Changing a Nanobody Against an Imm6 Family Immunity Protein

An aspartate on a helix, ringed by hydrogen bonds from a nanobody loop, is the most distinctive residue of this site. It belongs to the target, an Imm6 family immunity protein from Bacillus haynesii. The structures are computed, and each binding outcome is a model's judgement of the interface rather than a measurement.

Target sequence: MDNIFLDNLKDEVKVGFVLTVAERVFSVISKDDERYPEGREALNKSWLWVESYAVTGDDLYELIDDNADFTGISEFAEEEEDLNIARLWSLLVDAVAYTSWEAYKKRKSKIFTTSVRGY

Starting nanobody: QVQLVESGGGLVQPRGSLRLSCAASGFTISGLIMSWYRQAPGKEREMVSTITSSGSIINYSDSVKGRFTISRDNAKNTVYLHMNSLKPEDTAVYYCNAFYKGESPWGQGTQVTVSS

Backbone model:
Amino acid sequence: MDNIFLDNLKDEVKVGFVLTVAERVFSVISKDDERYPEGREALNKSWLWVESYAVTGDDLYELIDDNADFTGISEFAEEEEDLNIARLWSLLVDAVAYTSWEAYKKRKSKIFTTSVRGY
Amino acid sequence: QVQLVESGGGLVQPRGSLRLSCAASGFTISGLIMSWYRQAPGKEREMVSTITSSGSIINYSDSVKGRFTISRDNAKNTVYLHMNSLKPEDTAVYYCNAFYKGESPWGQGTQVTVSS
Repeated sequence: MDNIFLDNLKDEVKVGFVLTVAERVFSVISKDDERYPEGREALNKSWLWVESYAVTGDDLYELIDDNADFTGISEFAEEEEDLNIARLWSLLVDAVAYTSWEAYKKRKSKIFTTSVRGY
Repeated sequence: QVQLVESGGGLVQPRGSLRLSCAASGFTISGLIMSWYRQAPGKEREMVSTITSSGSIINYSDSVKGRFTISRDNAKNTVYLHMNSLKPEDTAVYYCNAFYKGESPWGQGTQVTVSS
């Protein structure tokens, strides 16, 4: 019990640090940017996992649409022509993806459903 | 078809170096967390390193930290593991894997043998 709790807290601390950095990165994105609400939602749901496990790894995964489809915030990083802004979105994607990965690992629900994204 | 192919393993002397490659086909690794795992004879498969899509978050197991470097080239659809200061305990079959919503295949792996 105690060892499992300490391991969980350790992983959540790592994610908390990652999300804190992601919040600073996201603060550079204008609130007037049409994409801002999706970025805000992705971070808010990532924090919900850290704070209470109220979302699943699958819920987070869907926010970045990671079937190599690059819809959602992943699409924002790919489509942005300003390399500095594209990097900000890429860092956000990394943070949310990392949270999703940790959520899968923590719950032992690494469900690997075949979904191949070909060209 | 979705495939991951590891290469670059071989026989190497202690303190030697190797560079492993993992080429993906049938899907794009951009947007995905990529990982290296290894399995020594009689042991469970263990995570060695992970890297996020842009490379901003990288993890290493304690046993390889400071000696191994993971990297990726999304344009070439390839992930690398540069292994320095190799030790006999690094002897294992090395696999890459993608964190993927669907079932991600495991490759056949590449054997790394560090002789003493």

Numbering is sequential along each chain, not by an antibody scheme. At the start, the binder's CDR2 loop surrounds target Asp94 and reaches Val18 and Tyr98, CDR1 meets Ala97 and Trp101, and CDR3 lies against Tyr61, Ser100, Trp101 and Tyr104. Each candidate makes one change to the parent sequence, the best binder so far, and is compared with it.

1. What is the binding consequence of Thr52Tyr? Greatly reduced binding is predicted. Thr52 in CDR2 hydrogen-bonds to target Asp94 and rests against it, whereas the tyrosine candidate cannot be placed with confidence. Tyrosine also has a hydroxyl, but carries it on a long ring that probably does not fit here.

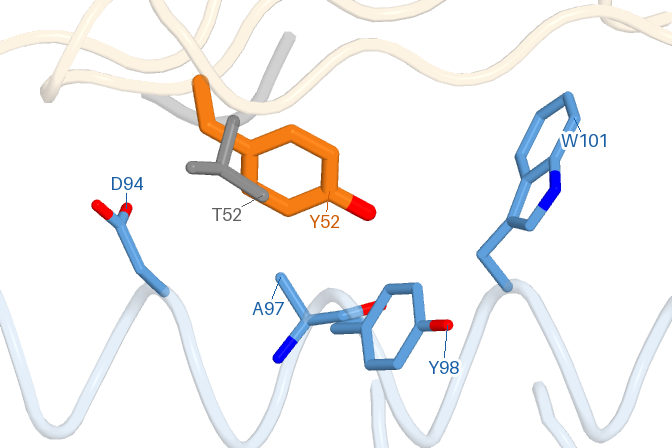
Thr52Tyr near target Asp94, Ala97, Tyr98 and Trp101, with the old side chain gray, the new one orange and target residues blue. Here and below, any dashes link polar atoms that lie close in one sampled model; the text follows the consensus of the predictions, so the two can differ.

2. In which direction does Gly102Arg move binding? Downward: predicted binding deteriorates. Neither glycine nor arginine at this CDR3 position keeps a steady hold on the target, so direct contacts do not explain the loss. The binder does shift, perhaps because the loop relied on glycine's flexibility.

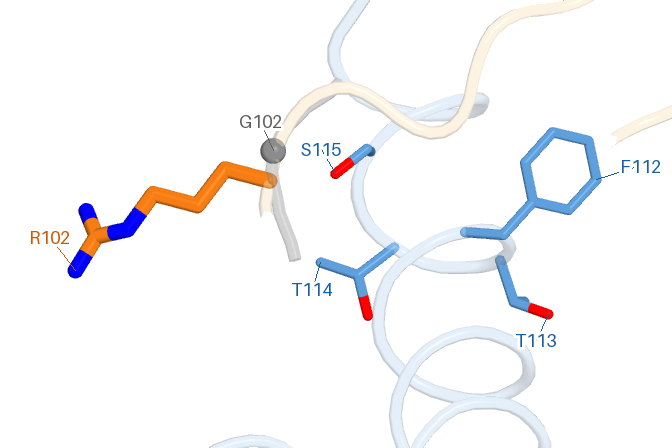
Gly102Arg with target Phe112, Thr113, Thr114 and Ser115.

3. Is Ile33Trp bad news for binding? Yes, modelled binding suffers badly. Ile33 in CDR1 sits against target Ala97 and Trp101, and with tryptophan no reliable arrangement emerges. The surface suits a hydrophobic residue, but the indole is probably too large for the space.

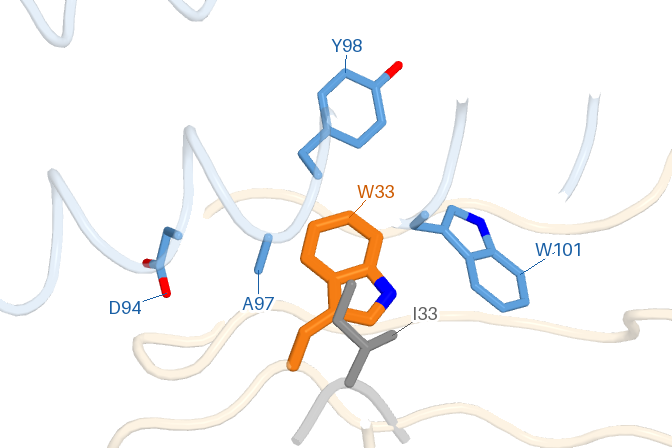
Ile33Trp with target Asp94, Ala97, Tyr98 and Trp101.

4. How does Asn59Met affect binding? Expected binding is sharply reduced. Asn59 in CDR2 hydrogen-bonds to target Tyr98, and the methionine candidate has no trustworthy docking position. Exchanging a compact amide for a longer, nonpolar chain plausibly leaves that tyrosine without its partner.

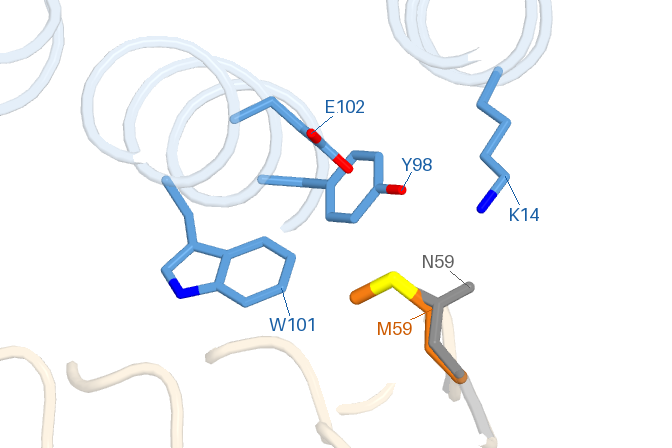
Asn59Met overlaid on the parent's pose, with target Lys14, Tyr98, Trp101 and Glu102.

5. Which way does binding go with Ser54Ala? Upward: predicted binding improves. Ser54 in CDR2 bonds to target Asp94 through both backbone and hydroxyl. Alanine keeps only the backbone bond, and the binder repositions. With other donors already around the carboxylate, this hydroxyl may be surplus, and a methyl group costs less to remove from water. Ala54 joins the parent sequence.

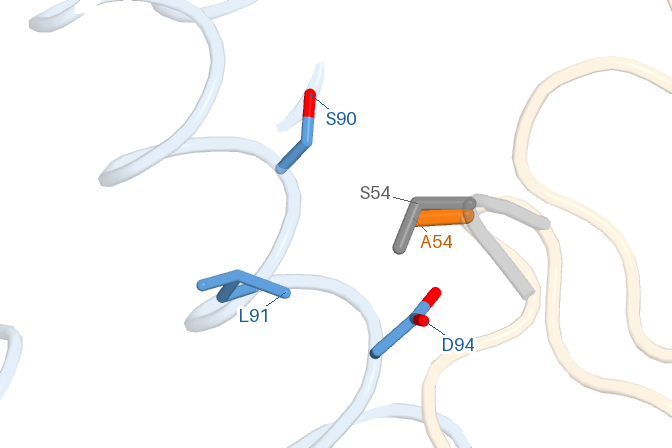
Ser54Ala with target Ser90, Leu91 and Asp94.

6. Does Gly31Arg spell trouble for binding? No, computed binding rises. Gly31 in CDR1 has no lasting contact, while arginine reaches target Ser74 and forms a salt bridge with Glu78. Binder Ser53 also gains a side-chain hydrogen bond to Asp94, and binder Asn59 settles against Tyr98. A long, positive side chain appears to suit this acidic patch, and Arg31 is carried forward.

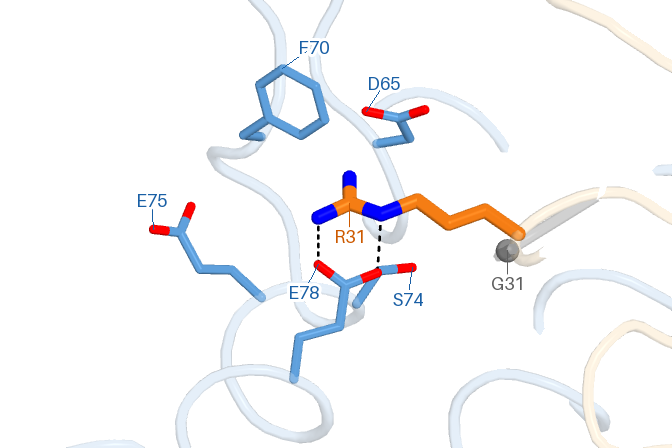
Gly31Arg with target Asp65, Phe70, Ser74, Glu75 and Glu78.

7. What does Arg31Lys mean for binding? Predicted binding is essentially unaltered. Lysine still touches target Glu78 but gives up the salt bridge and the Ser74 contact, while binder Thr52 gains contact with Tyr98. A positive charge near the patch may matter more than a particular pairing. The parent sequence keeps arginine.

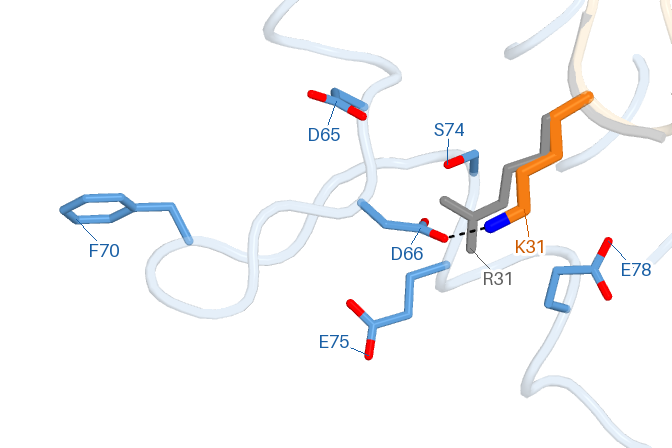
Arg31Lys with target Asp65, Ser74, Glu75 and Glu78.

8. Does Ser56Asp send binding up or down? Steeply down, in the prediction. Ser56 in CDR2 bonds to target Asp94 through backbone and hydroxyl. Aspartate loses those bonds and puts a negative charge beside another, the likely cause. The binder shifts, and Asp56 touches target Leu91 and makes a backbone bond with Ile4, while binder Arg31 and Ala54 leave Ser74 and Ser90 respectively.

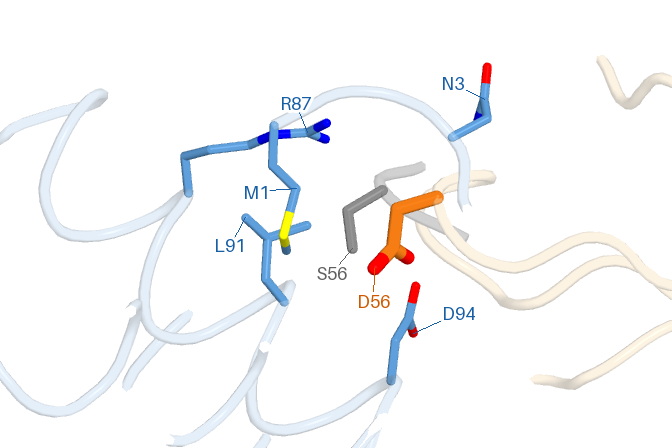
Ser56Asp with target Arg87, Leu91 and Asp94.

9. Is Phe99Pro a setback for binding? Yes, modelled binding falls a long way. Phe99 in CDR3 nestles among target Tyr61, Ser100, Trp101 and Tyr104, and the proline candidate finds no convincing placement. Proline probably cannot fill this aromatic hollow, and it may distort the loop as well.

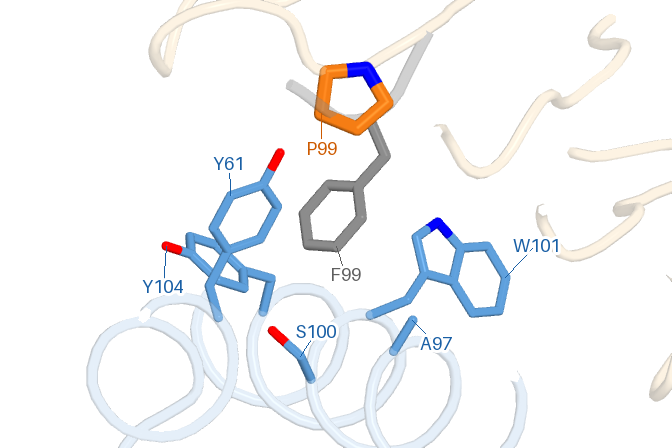
Phe99Pro overlaid on the parent's pose, with target Tyr61, Ser100, Trp101 and Tyr104.

10. What effect does Ile57Arg have on binding? Much weaker binding is expected. Ile57 in CDR2 lies against target Val18, Asp94 and Tyr98, and with arginine the complex becomes uncertain. Despite the nearby aspartate, a long, charged chain seems a poor match for this largely nonpolar recess.

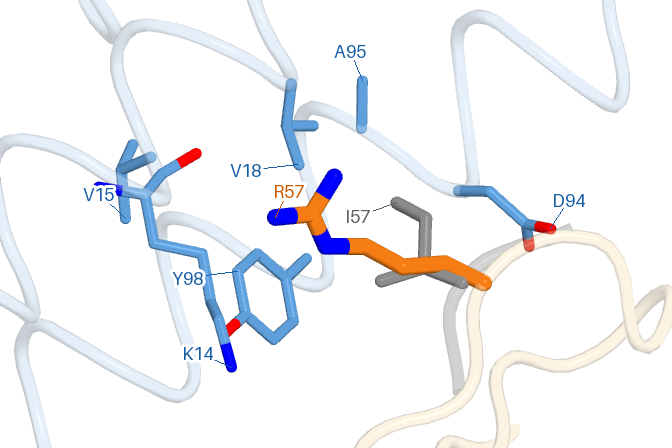
Ile57Arg overlaid on the parent's pose, with target Val18, Asp94, Ala95 and Tyr98.

11. In which direction does Lys101Gly take binding? Neither: predicted binding holds about level. Lys101 in CDR3 leans on target Tyr61 and bonds to it through the backbone. Glycine only grazes Asp58, Tyr61 and Tyr104, and binder Phe99 loses Tyr61 too. However, binder Glu103 now meets target Tyr104 and forms a salt bridge with Lys108, which may compensate. Lys101 stays in the parent sequence.

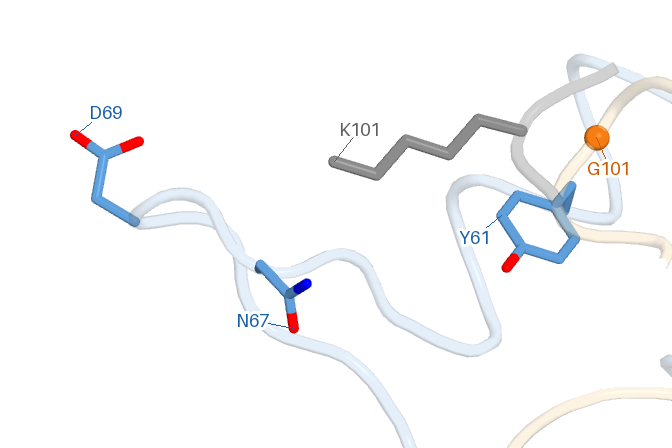
Lys101Gly with target Tyr61, Asn67 and Asp69.

12. Is Lys101Phe bad news for binding? Yes, computed binding suffers. Phenylalanine touches target Tyr61, Glu62 and Asn67 but lacks the backbone bond to Tyr61. Glycine lacks it too without penalty, so the trouble may be a bulky, nonpolar ring among acidic and polar neighbours.

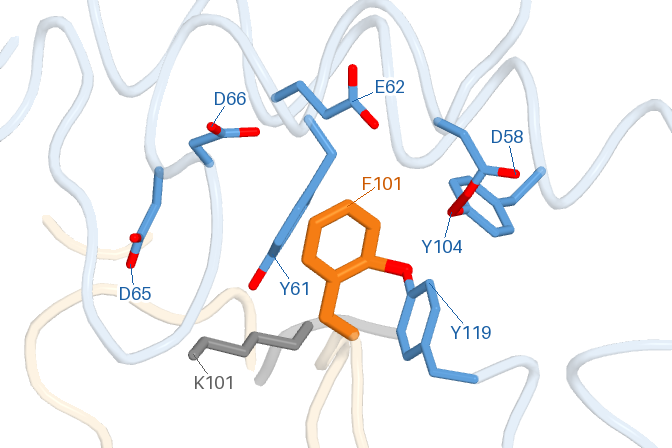
Lys101Phe with target Asp58, Tyr61, Glu62 and Asp65.

13. What is the consequence of Phe99Ser for binding? A large reduction is predicted. The ring that contacts target Tyr61, Ser100, Trp101 and Tyr104 is gone, and no dependable complex forms in the model. Serine lacks proline's backbone constraint yet also fares badly, which points to the missing ring as the shared cause.

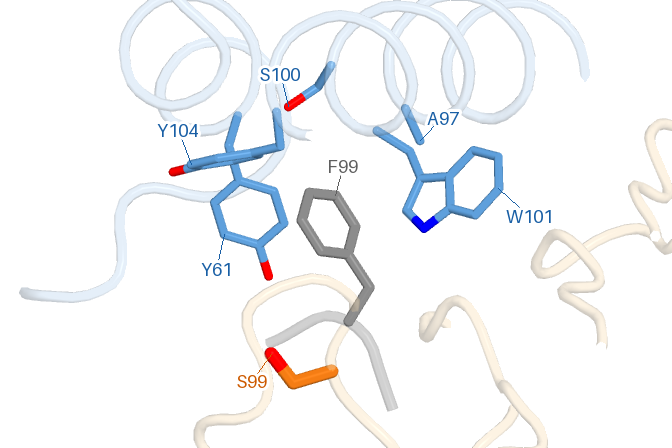
Phe99Ser with target Tyr61, Ser100, Trp101 and Tyr104.

14. Which way does Ile57Leu move binding? Far downward, according to the model. Leucine touches target Val18, Asp94 and Tyr98 just as isoleucine does, but binder Gly55 loses its backbone bond to Asp94. So small a difference hardly explains the size of the drop. Isoleucine's branch next to the backbone may help hold CDR2 in shape.

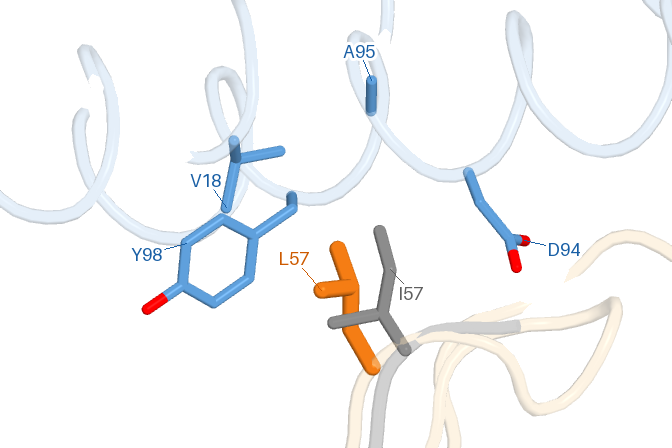
Ile57Leu with target Val18, Asp94, Ala95 and Tyr98.

15. Does Thr52Ser hurt binding? Yes, predicted binding falls sharply. Serine preserves both the hydrogen bond and the close contact with target Asp94. Elsewhere, binder Gly55 loses its bond to Asp94, and binder Arg31 and Asn59 no longer rest against Glu78 and Tyr98 respectively. Threonine's methyl group may brace the loop, in a space too tight for tyrosine.

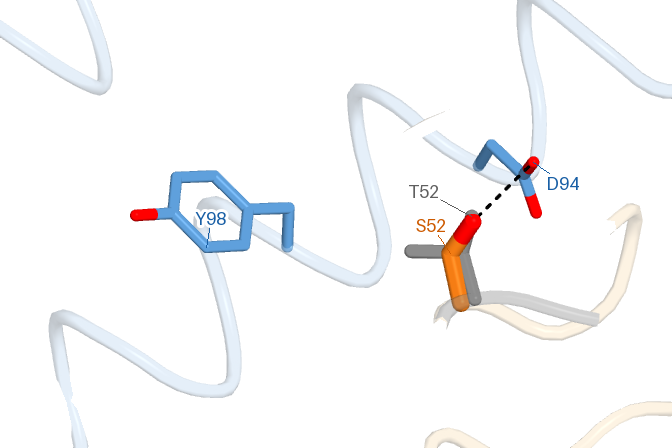
Thr52Ser with target Asp94 and Tyr98.

16. How does binding respond to Lys101Leu? Reduced binding is expected. Leucine lies against target Asp58, Tyr61 and Tyr104, without the parent's backbone bond to Tyr61. As with phenylalanine, touching more of the target does not help, again suggesting that hydrophobic bulk is out of place at this partly acidic edge.

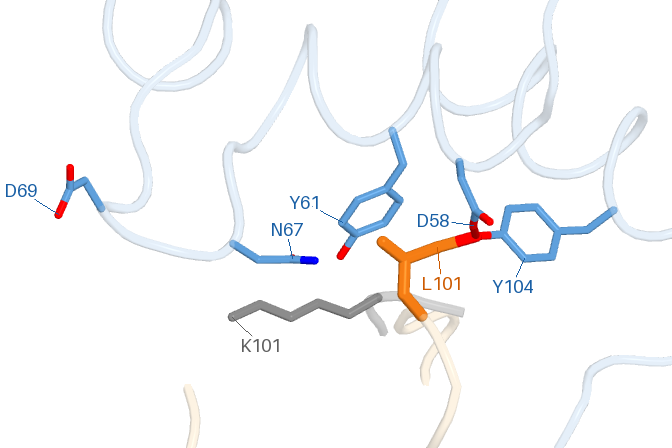
Lys101Leu with target Asp58, Tyr61, Asn67 and Tyr104.

17. Does binding go up or down with Ile33Leu? Up: modelled binding improves. Leucine keeps target Trp101 and trades Ala97 for Tyr98. Binder Asn59 lets go of Tyr98, and binder Arg31 of Ser74. Leucine branches farther from the backbone and may fit these aromatic rings better, without tryptophan's bulk. Leu33 enters the parent sequence.

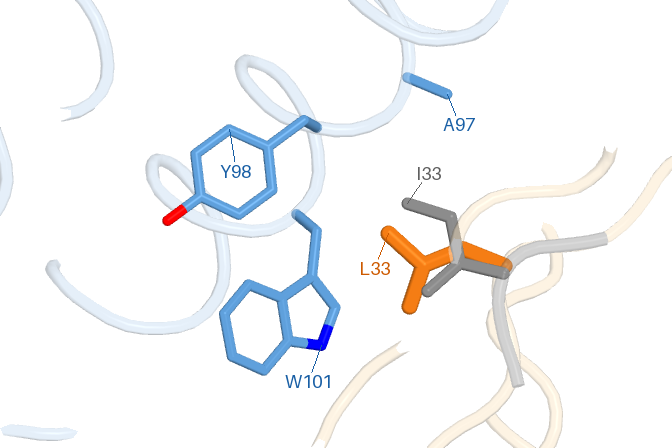
Ile33Leu with target Ala97, Tyr98 and Trp101.

18. With Leu33 in place, is Arg31Lys bad news for binding? No, the prediction is about neutral. Arginine now forms salt bridges with target Glu75 and Glu78. Lysine keeps only the Glu78 pairing, and binder Leu33 slips off Tyr98. Either positive residue appears to serve, and arginine stays.

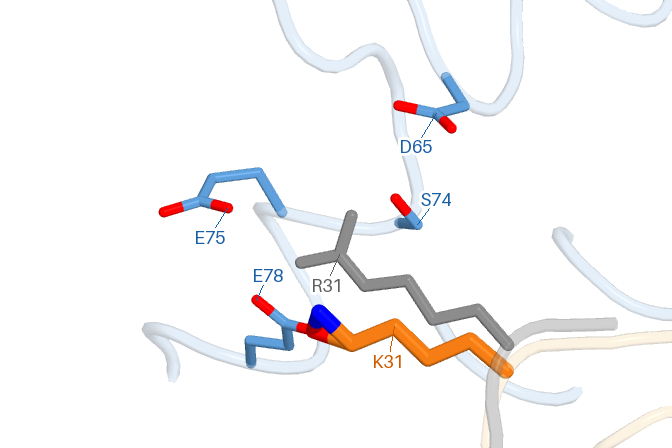
Arg31Lys with target Asp65, Ser74, Glu75 and Glu78.

19. What does Ile57His do to binding? Predicted binding is greatly reduced. Ile57 now contacts target Val18, Asp94, Ala95 and Tyr98, while the histidine candidate has no secure placement. A flat, polar ring probably cannot reproduce a fit that even leucine fails to match.

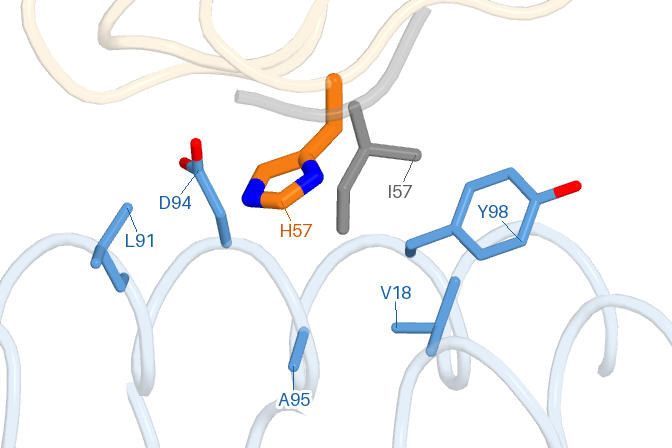
Ile57His overlaid on the parent's pose, with target Val18, Asp94, Ala95 and Tyr98.

The best design combines Ser54Ala, Gly31Arg and Ile33Leu. It has a confidently modelled interface and is predicted to bind far better than the starting nanobody.

Final nanobody: QVQLVESGGGLVQPRGSLRLSCAASGFTISRLLMSWYRQAPGKEREMVSTITSAGSIINYSDSVKGRFTISRDNAKNTVYLHMNSLKPEDTAVYYCNAFYKGESPWGQGTQVTVSS

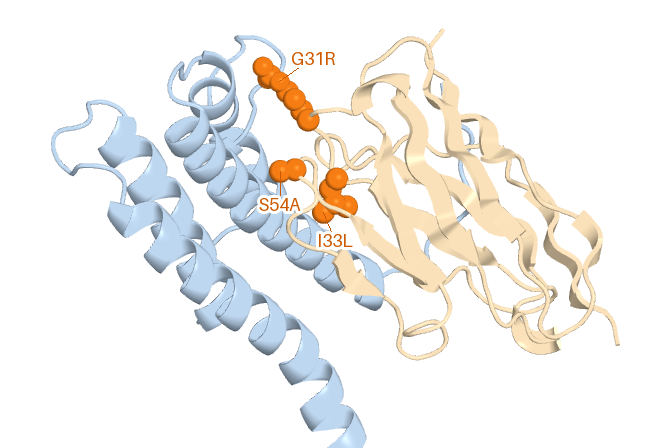
The final complex, with the target pale blue, the binder pale orange and side chains that differ from the start as orange spheres.

For this target, the predictions favor a compact CDR2 wrapped around Asp94, bonding through the binder's backbone at positions 53 to 56 and the hydroxyls of Thr52, Ser53 and Ser56. Alanine suits position 54, beside target Ser90. The nonpolar surfaces call for well-matched shapes from the binder: Ile57 against Val18, Ala95 and Tyr98, Leu33 against Tyr98 and Trp101, and Phe99 among Tyr61, Trp101 and Tyr104. Arginine or lysine at binder position 31 complements the target's acidic patch at Glu75 and Glu78. Asparagine is preferred to methionine at position 59, where it ends up bonded to target Lys14.

The predictions weigh against a negative charge beside target Asp94, tryptophan at binder position 33, removing the ring at 99, hydrophobic bulk at 101 and arginine in place of Gly102. At binder Thr52 and Ile57, even the closest chemical relatives are expected to cost a great deal of binding.